# Reading side-chain swaps in a nanobody against a bacterial glutamine amidotransferase

Target, a bacterial glutamine amidotransferase: MLGICYGCQLLNVWRGGSLYQHLPDLEHVQLRHQRRQREESVPRHFVRIEPHSKLAQILGMEQTEVVSAHHQAIREPGKNLKVVACSPDSVVEAVEDPSLPFFIGVQWHPERDPDAPATRALFRAFVRACLEE

Starting nanobody (VHH): QVQLVESGGGLVQAGGSLRLSCAASGSIASFLLTGWYRQAPGKQRELVAAIYRGGTPNYADSVKGRFTLSRDNAKNTVYLQMNSLKPEDTAVYYCNVIHGRRYWGQGTQVTVSS

Folding the sequences together gives this model.
Amino acid sequence: MLGICYGCQLLNVWRGGSLYQHLPDLEHVQLRHQRRQREESVPRHFVRIEPHSKLAQILGMEQTEVVSAHHQAIREPGKNLKVVACSPDSVVEAVEDPSLPFFIGVQWHPERDPDAPATRALFRAFVRACLEE
Amino acid sequence: QVQLVESGGGLVQAGGSLRLSCAASGSIASFLLTGWYRQAPGKQRELVAAIYRGGTPNYADSVKGRFTLSRDNAKNTVYLQMNSLKPEDTAVYYCNVIHGRRYWGQGTQVTVSS
Repeated sequence: MLGICYGCQLLNVWRGGSLYQHLPDLEHVQLRHQRRQREESVPRHFVRIEPHSKLAQILGMEQTEVVSAHHQAIREPGKNLKVVACSPDSVVEAVEDPSLPFFIGVQWHPERDPDAPATRALFRAFVRACLEE
Repeated sequence: QVQLVESGGGLVQAGGSLRLSCAASGSIASFLLTGWYRQAPGKQRELVAAIYRGGTPNYADSVKGRFTLSRDNAKNTVYLQMNSLKPEDTAVYYCNVIHGRRYWGQGTQVTVSS
């Protein structure tokens, strides 16, 4: 299972977790996580990835720059979800269920950065997981 | 599992200072996120200050310039230095970390009188 952006939020809610409904309402959220009105480009920011997570193993990295387009995010992770990435302004950016072969949600938009090594690694691992079932 | 024990809360007059401490079981250098939240009566719990591994501290706008987050990795302790305290800083302060799961301390009361 791979959840992207809204799909990551949906996985979390399915597991009984909660969401922040509007990130700009939070005083600590100071990076741009979505394009403001009148801006022409979507924002990019770094995420830090938990070492030894399945996500870190798949990506081969513990930090990457990502394309962001969301105004909601995970508040409390759902049952059996492990938080495995966050932004510099303390936003949860990825979760996984380590008990399953492939069950990962990412809050960013890898599909909007197709040439990024992180994007290629993530989708290659997803396709492999689908074929092995 | 991560255990968190807060200390250093109390009653202080406006303009005063307090230093909160949070002792953690395990290596705080390895935590994905470490910080402090607070909850005032009748309000939702809000982030005050946090730092992700390898980063610099991130602060709520209402505390910038007055509060300083720091760590002592050798003691596995996270500190919140709170200066120029105001009555609106009155809340229960919670230590929080993310290391797989989110873990909370029991909280320590800070009361700022005018």

The site combines target strands, including R48–I49, R75–E76 and K82–C86, with loops around L26–L31, E50–P51 and S87–V92. The nanobody meets it with all three CDR loops and some framework residues. Numbering is sequential along each chain and follows no antibody scheme.

All structures and outcomes here are computed, and none has been confirmed by experiment. Each trial makes one or more swaps in the parent sequence, meaning the best nanobody so far, and is judged against it. Residues belong to the nanobody unless marked as the target's.

## Trial 1: L32→A, A50→G, R53→H, R102→Y

Q: What comes of shortening L32 in CDR1 and A50 in CDR2 while replacing arginines in CDR2 and CDR3 with rings?

A: The calculation strongly disfavors the set. In the parent sequence, L32 lies against target R48 and V83–C86, and A50 grazes target S90. R53 touches target P51 and hydrogen-bonds through its backbone to target R48. R102 forms a salt bridge with target E76 and bonds to the backbone of target R75. The variant has no reliable placement, and no single swap can be blamed.

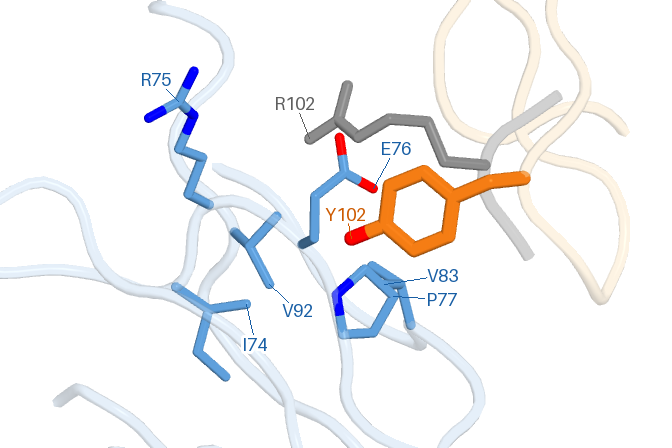
R102→Y overlaid on the parent's pose near target R75, E76 and V92, with the old side chain gray, the new one orange and target residues blue. Only one of the repeated predictions is pictured each time, with dashes for its possible hydrogen bonds; some don't hold up in repeat predictions, and the text doesn't count them.

## Trial 2: L32→A

Q: How does trimming this CDR1 leucine fare on its own?

A: It makes essentially no difference to the calculation, and L32 stays. Alanine gives up the leucine's contacts with target R48 and V83–C86 and touches target E50 instead. A side chain can evidently touch a broad patch without being essential.

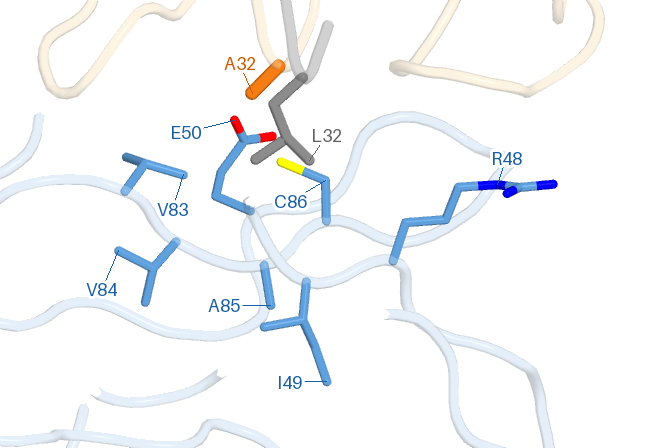
L32→A beside target R48, E50 and V83–C86.

## Trial 3: G100→P

Q: What happens when proline replaces this CDR3 glycine?

A: Proline is strongly disfavored by the calculation. G100 makes a backbone-to-backbone hydrogen bond with target V83, whereas the variant cannot be placed with confidence. Proline lacks an amide hydrogen and restricts the backbone, and either feature could upset that pairing.

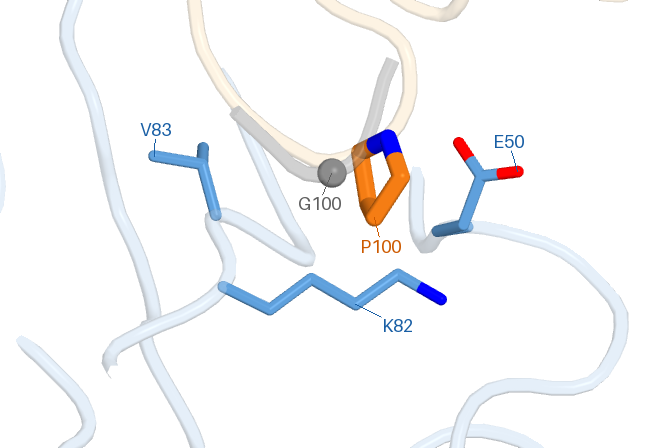
G100→P overlaid on the parent's pose near target K82 and V83.

## Trial 4: I98→Y

Q: How is an aromatic side chain received at CDR3 position 98?

A: The calculation disfavors it heavily. I98 rests against target V83, a natural match of aliphatic groups, and with tyrosine no dependable complex emerges. The longer, polar-tipped ring may not fit that space.

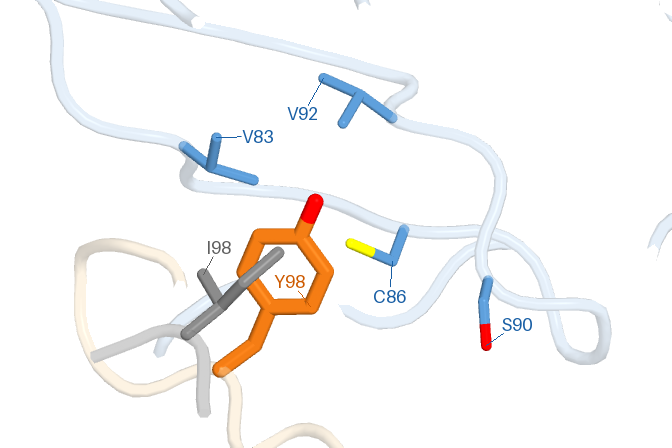
I98→Y near target V83, C86, S90 and V92.

## Trial 5: G100→K

Q: What does a flexible, charged lysine do at position 100?

A: This swap is strongly disfavored. The pose that held glycine's backbone bond to target V83 becomes uncertain. Lysine retains an amide hydrogen, so the difficulty may lie in having a side chain here at all.

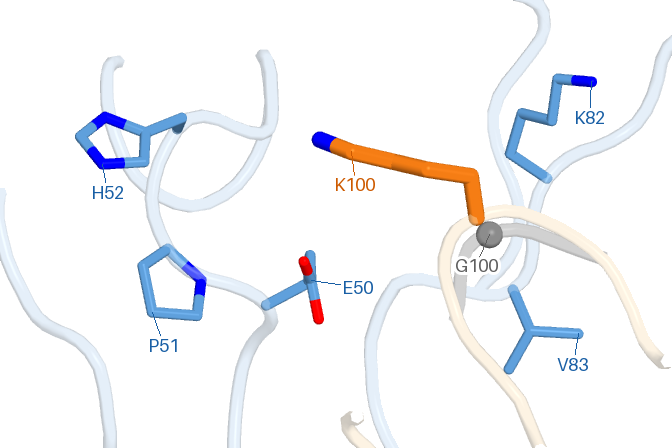
G100→K near target E50, K82 and V83.

## Trial 6: L33→H

Q: What changes when histidine replaces leucine at CDR1 position 33?

A: The calculation rates the two about equally, so L33 remains. Leucine touches target S90. Histidine keeps that contact, reaches target C86 and hydrogen-bonds to the backbone of target P88. Elsewhere, D61 loses its bond to target Q30, which may offset the gains.

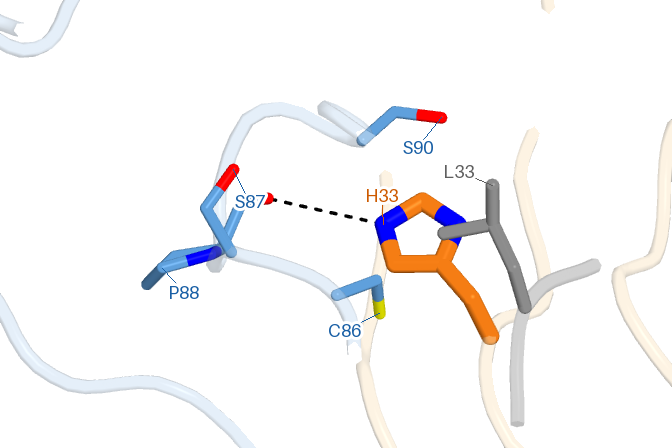
L33→H beside target C86, P88 and S90.

## Trial 7: R53→D, G54→Q, N58→H, I98→F

Q: How do three CDR2 swaps, including a charge reversal, combine with phenylalanine in CDR3?

A: Together they are strongly disfavored by the calculation. Beforehand, R53 meets target R48 and P51, G54 skims target R48, and I98 meets target V83. N58 touches target D89 and bonds to the backbone of target H28. No trustworthy arrangement follows the swaps. A ring at 98 recalls trial 4, but its share cannot be separated.

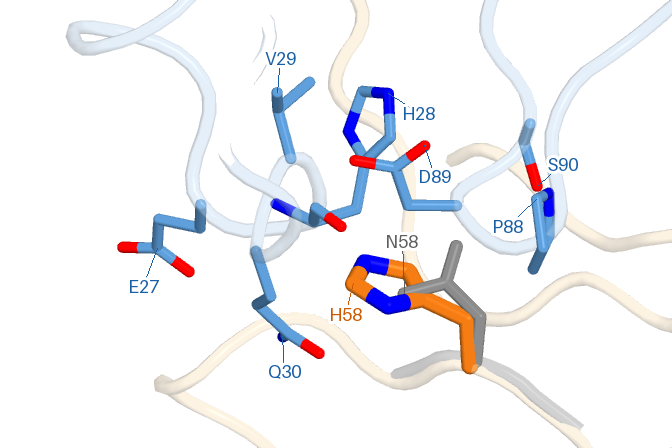
N58→H overlaid on the parent's pose near target H28, Q30 and D89.

## Trial 8: R102→G

Q: What follows from removing this CDR3 side chain entirely?

A: The calculation disfavors the removal by a wide margin. Glycine cannot reproduce arginine's salt bridge with target E76 or its bond to the backbone of target R75, and the nanobody's position becomes unclear. Lost polar contacts and a floppier loop are both plausible causes.

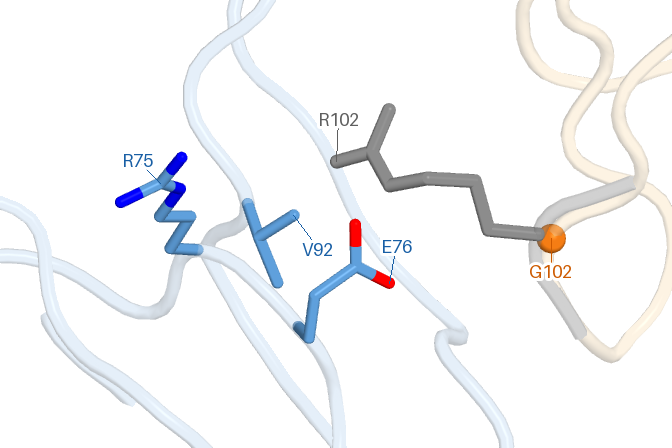
R102→G overlaid on the parent's pose near target R75, E76 and V92.

## Trial 9: G100→Q

Q: How does uncharged glutamine compare with glycine at position 100?

A: Glutamine is disfavored, though less severely than proline or lysine. Again, no reliable pose preserves the backbone bond to target V83. Three unlike replacements all lose ground, suggesting that this close approach needs glycine's small size or backbone freedom.

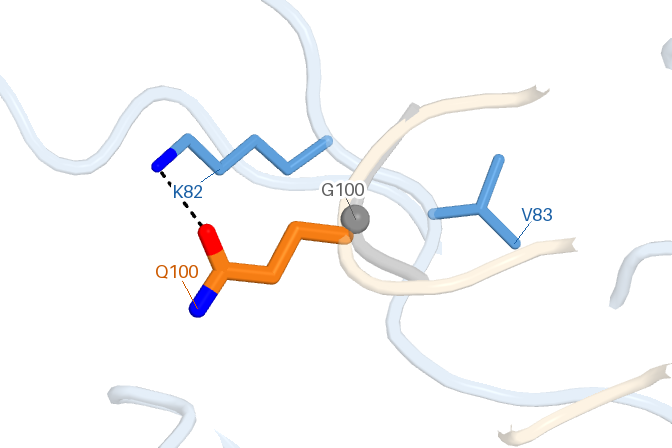
G100→Q beside target K82 and V83.

## Trial 10: L32→Y, L33→F, A50→Y, Y59→N

Q: What results from adding three aromatic rings across CDR1 and CDR2 while removing one at 59?

A: The combination is strongly disfavored by the calculation. Originally, L32 covers target R48 and V83–C86, L33 and, marginally, A50 touch target S90, and the backbone of Y59 bonds to target Q30. The variant finds no convincing fit. Crowding is possible, but the individual effects are unknown.

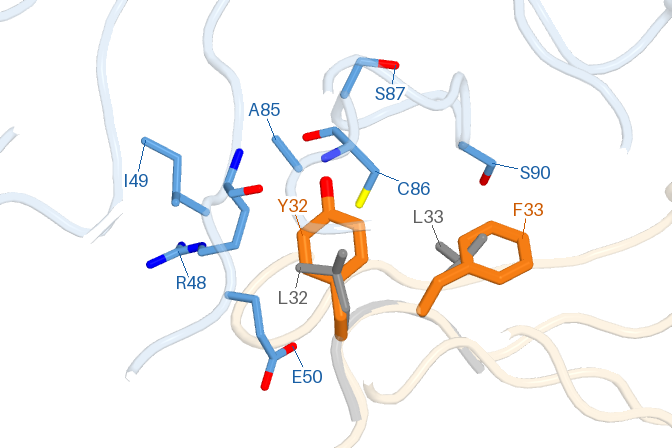
L32→Y and L33→F overlaid on the parent's pose near target R48, C86 and S90.

## Trial 11: L33→E, R53→F, N58→Q, G100→Q

Q: How does glutamine at 100 fare alongside an acid in CDR1 and two CDR2 swaps?

A: The calculation heavily disfavors this group. The original residues contact target S90 (L33), R48 and P51 (R53), H28 and D89 (N58), and V83 (G100), but their replacements cannot be located with any certainty. G100→Q is unfavorable alone and probably contributes.

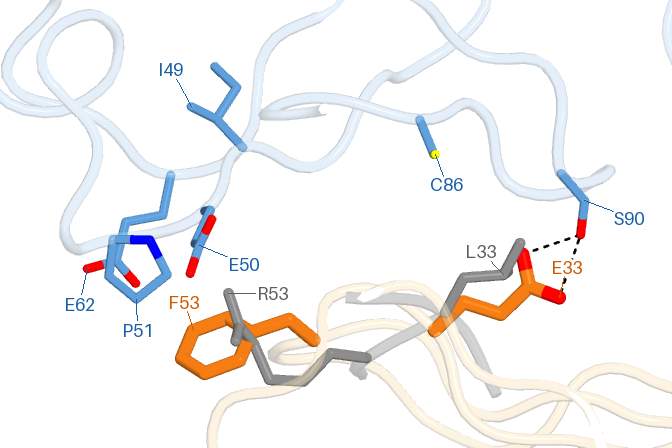
R53→F and L33→E near target E50, P51, C86 and S90.

## Trial 12: R53→V

Q: What is the effect of a short, branched side chain at CDR2 position 53?

A: Valine is disfavored by the calculation. Arginine lies against target P51 while its backbone bonds to target R48, and valine leaves the docking in doubt. Arginine's reach, or its charge near target E50, may be what matters.

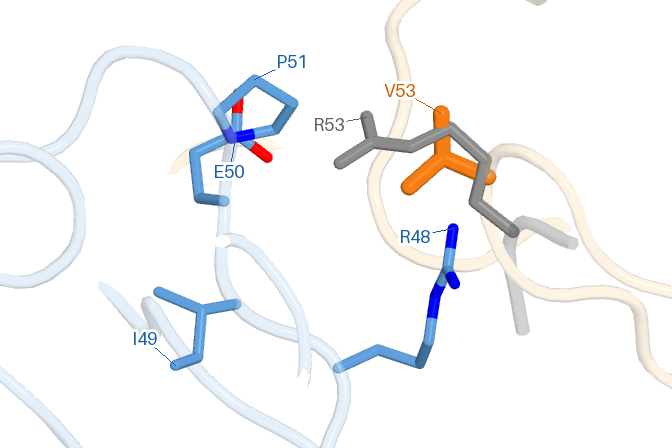
R53→V beside target R48, E50 and P51.

## Trial 13: N58→Y

Q: What happens when tyrosine replaces this CDR2 asparagine?

A: The calculation favors tyrosine, and Y58 enters the parent sequence. Asparagine bonds to the backbone of target H28 and touches target D89, while the ring spreads across target Q30, L31, P88 and D89. Spanning two target loops plausibly outweighs the lost bond.

Other contacts shift too. L33 reaches target C86, framework Y37 bonds to target S90, and framework L47 meets target D89. L32 leaves target V83, and Y59 and D61 lose their bonds to target Q30.

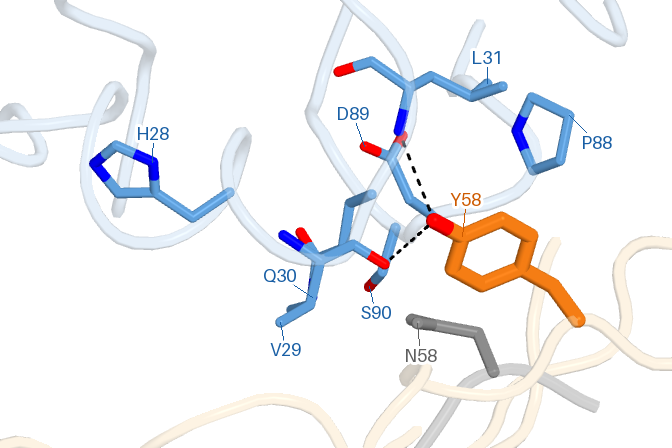
N58→Y among target H28, Q30, L31, P88 and D89.

## Trial 14: Y52→D

Q: With Y58 in place, what comes of exchanging another CDR2 tyrosine for a small acid?

A: Aspartate is favored by the calculation and is carried forward. Tyrosine lies against target R48 and C86–P88, whereas aspartate forms a salt bridge with target R48. Matching that charge seems to be worth more than covering it with a ring.

Meanwhile, L32 trades target E50 for target I49, and I98 reaches target C86. R53 loses its backbone bond to target R48 and a salt bridge with target E50.

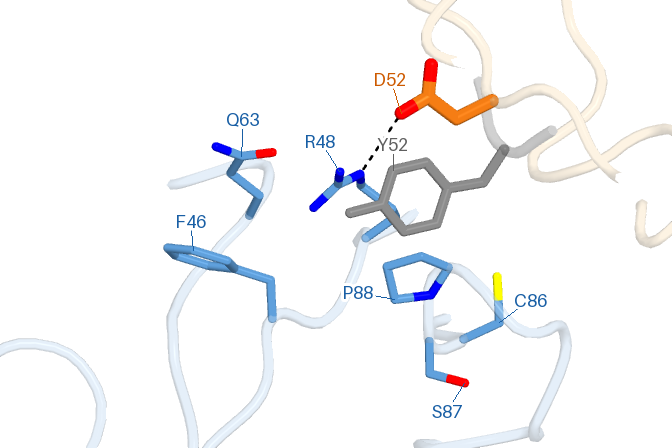
Y52→D near target R48 and C86–P88.

## Trial 15: P57→T

Q: What does threonine do in place of the CDR2 proline?

A: It is strongly disfavored by the calculation. P57 has no lasting contact with the target, yet the variant lacks a credible pose. The contacts do not explain this, although proline may help shape the loop beside Y58.

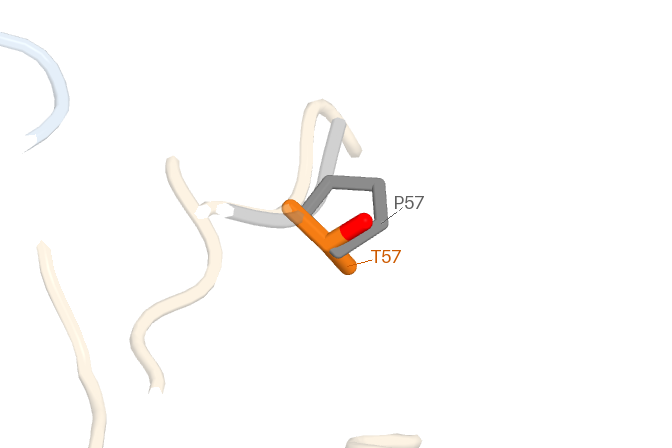
P57→T overlaid on the parent's pose, with no target residue close enough to draw.

## Trial 16: L33→N, T34→I, T56→I, P57→T

Q: What if the same threonine arrives with a neighboring isoleucine and two CDR1 swaps?

A: The calculation favors the set, and all four swaps join the parent sequence. N33 keeps leucine's contacts with target C86 and S90 and adds a hydrogen bond to that serine. I56 brushes target R48, Q63 and P88, where T56 has no persistent contact. Positions 34 and 57 make no stable contact before or after. Elsewhere, L32 regains target E50, L47 loses target S90, and I98 loses target C86.

The new bond may help, but no swap is isolated. P57→T, so costly alone, is tolerated in this company, so proline is not an absolute requirement.

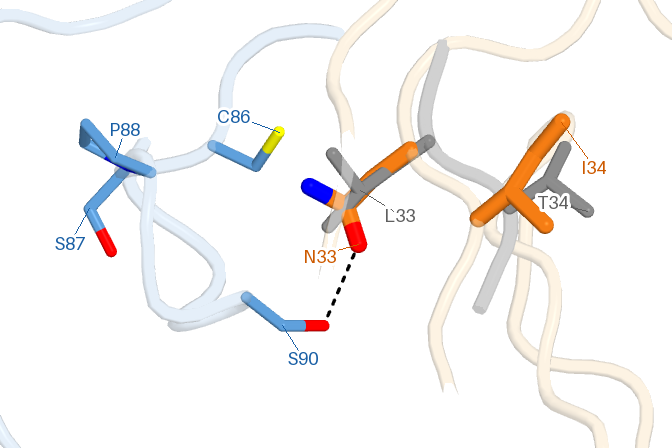
L33→N and T34→I with target C86, P88 and S90.

## Trial 17: S30→L, L32→I, R53→I, R101→Q

Q: How do two aliphatic swaps in CDR1 combine with neutral replacements for arginines in CDR2 and CDR3?

A: This variant is strongly disfavored by the calculation. Position 30 still only grazes target E50, I32 keeps leucine's contacts except target V84, and I53 still meets target R48 and P51. The clearest change is at 101, where glutamine loses arginine's salt bridge with target E76 and its contact with target P77. That loss is a likely contributor, though it is not tested alone.

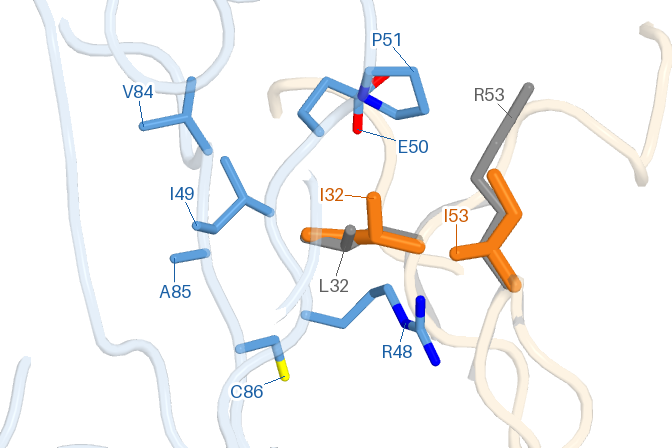
L32→I and R53→I near target R48, E50, P51 and V84–C86.

## Trial 18: S30→Y, N33→H, D52→I, G54→P

Q: What results from two rings in CDR1 together with isoleucine and proline in CDR2?

A: The calculation disfavors them sharply. In the parent sequence, N33 bonds to target S90 and D52 pairs with target R48, while S30 and G54 lightly touch target E50 and R48, respectively. The variant's placement is unresolved. Isoleucine cannot form the salt bridge and proline may distort CDR2, but the causes remain entangled.

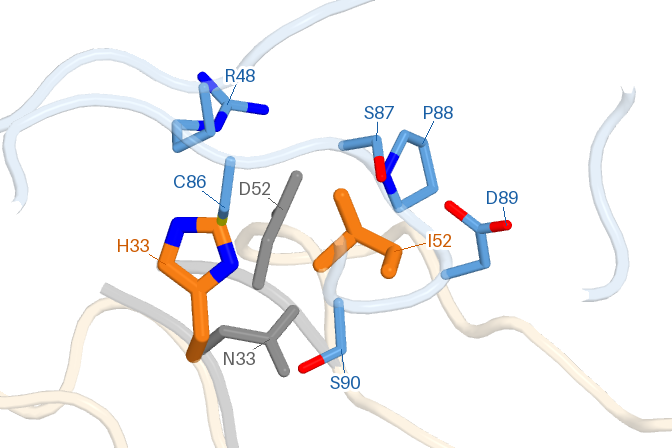
N33→H and D52→I overlaid on the parent's pose near target R48, C86, P88 and S90.

## The resulting design

The best design comes from trial 16 and carries L33→N, T34→I, Y52→D, T56→I, P57→T and N58→Y. The calculation strongly favors it over the start, and its interface is predicted with confidence.

Final nanobody: QVQLVESGGGLVQAGGSLRLSCAASGSIASFLNIGWYRQAPGKQRELVAAIDRGGITYYADSVKGRFTLSRDNAKNTVYLQMNSLKPEDTAVYYCNVIHGRRYWGQGTQVTVSS

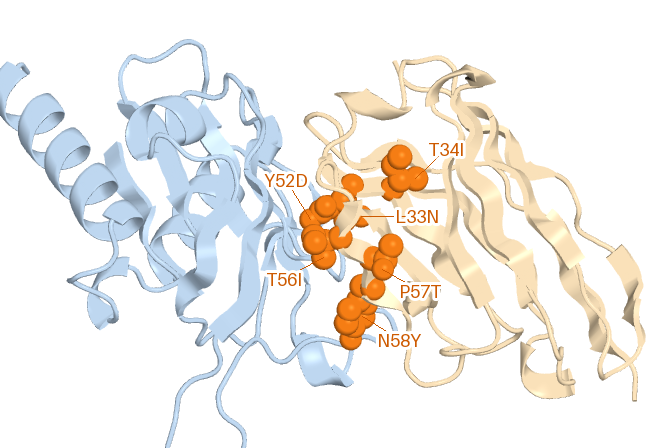
The whole final complex, with the target pale blue, the nanobody pale orange and side chains that differ from the start as orange spheres.

## What this target wants from a binder

In CDR2, the predictions favor an acid at 52 facing target R48 and a tyrosine at 58 spanning the target loops around Q30 and P88. Each is supported by a single swap. Arginine is preferred to valine at 53, beside target P51.

In CDR3, they favor an aliphatic I98 against target V83 and glycine at 100 for backbone pairing with the same valine. They also favor keeping the arginines. In the final model, R101 pairs with target E76 and R102 hydrogen-bonds to target S90, although only R102 is tested alone, in the starting design.

CDR1 appears more forgiving, since alanine at 32 and histidine at 33 each change little. The favored design keeps leucine at 32 and uses a small polar side chain at 33, which joins framework Y37 in bonding to target S90.

The predictions argue against side chains at 100, a bulky ring at 98, stripping the CDR3 arginines, and introducing P57→T by itself. They do not consistently reward extra contact, and at position 52 a small, complementary charge is preferred to a ring that touches more of the target.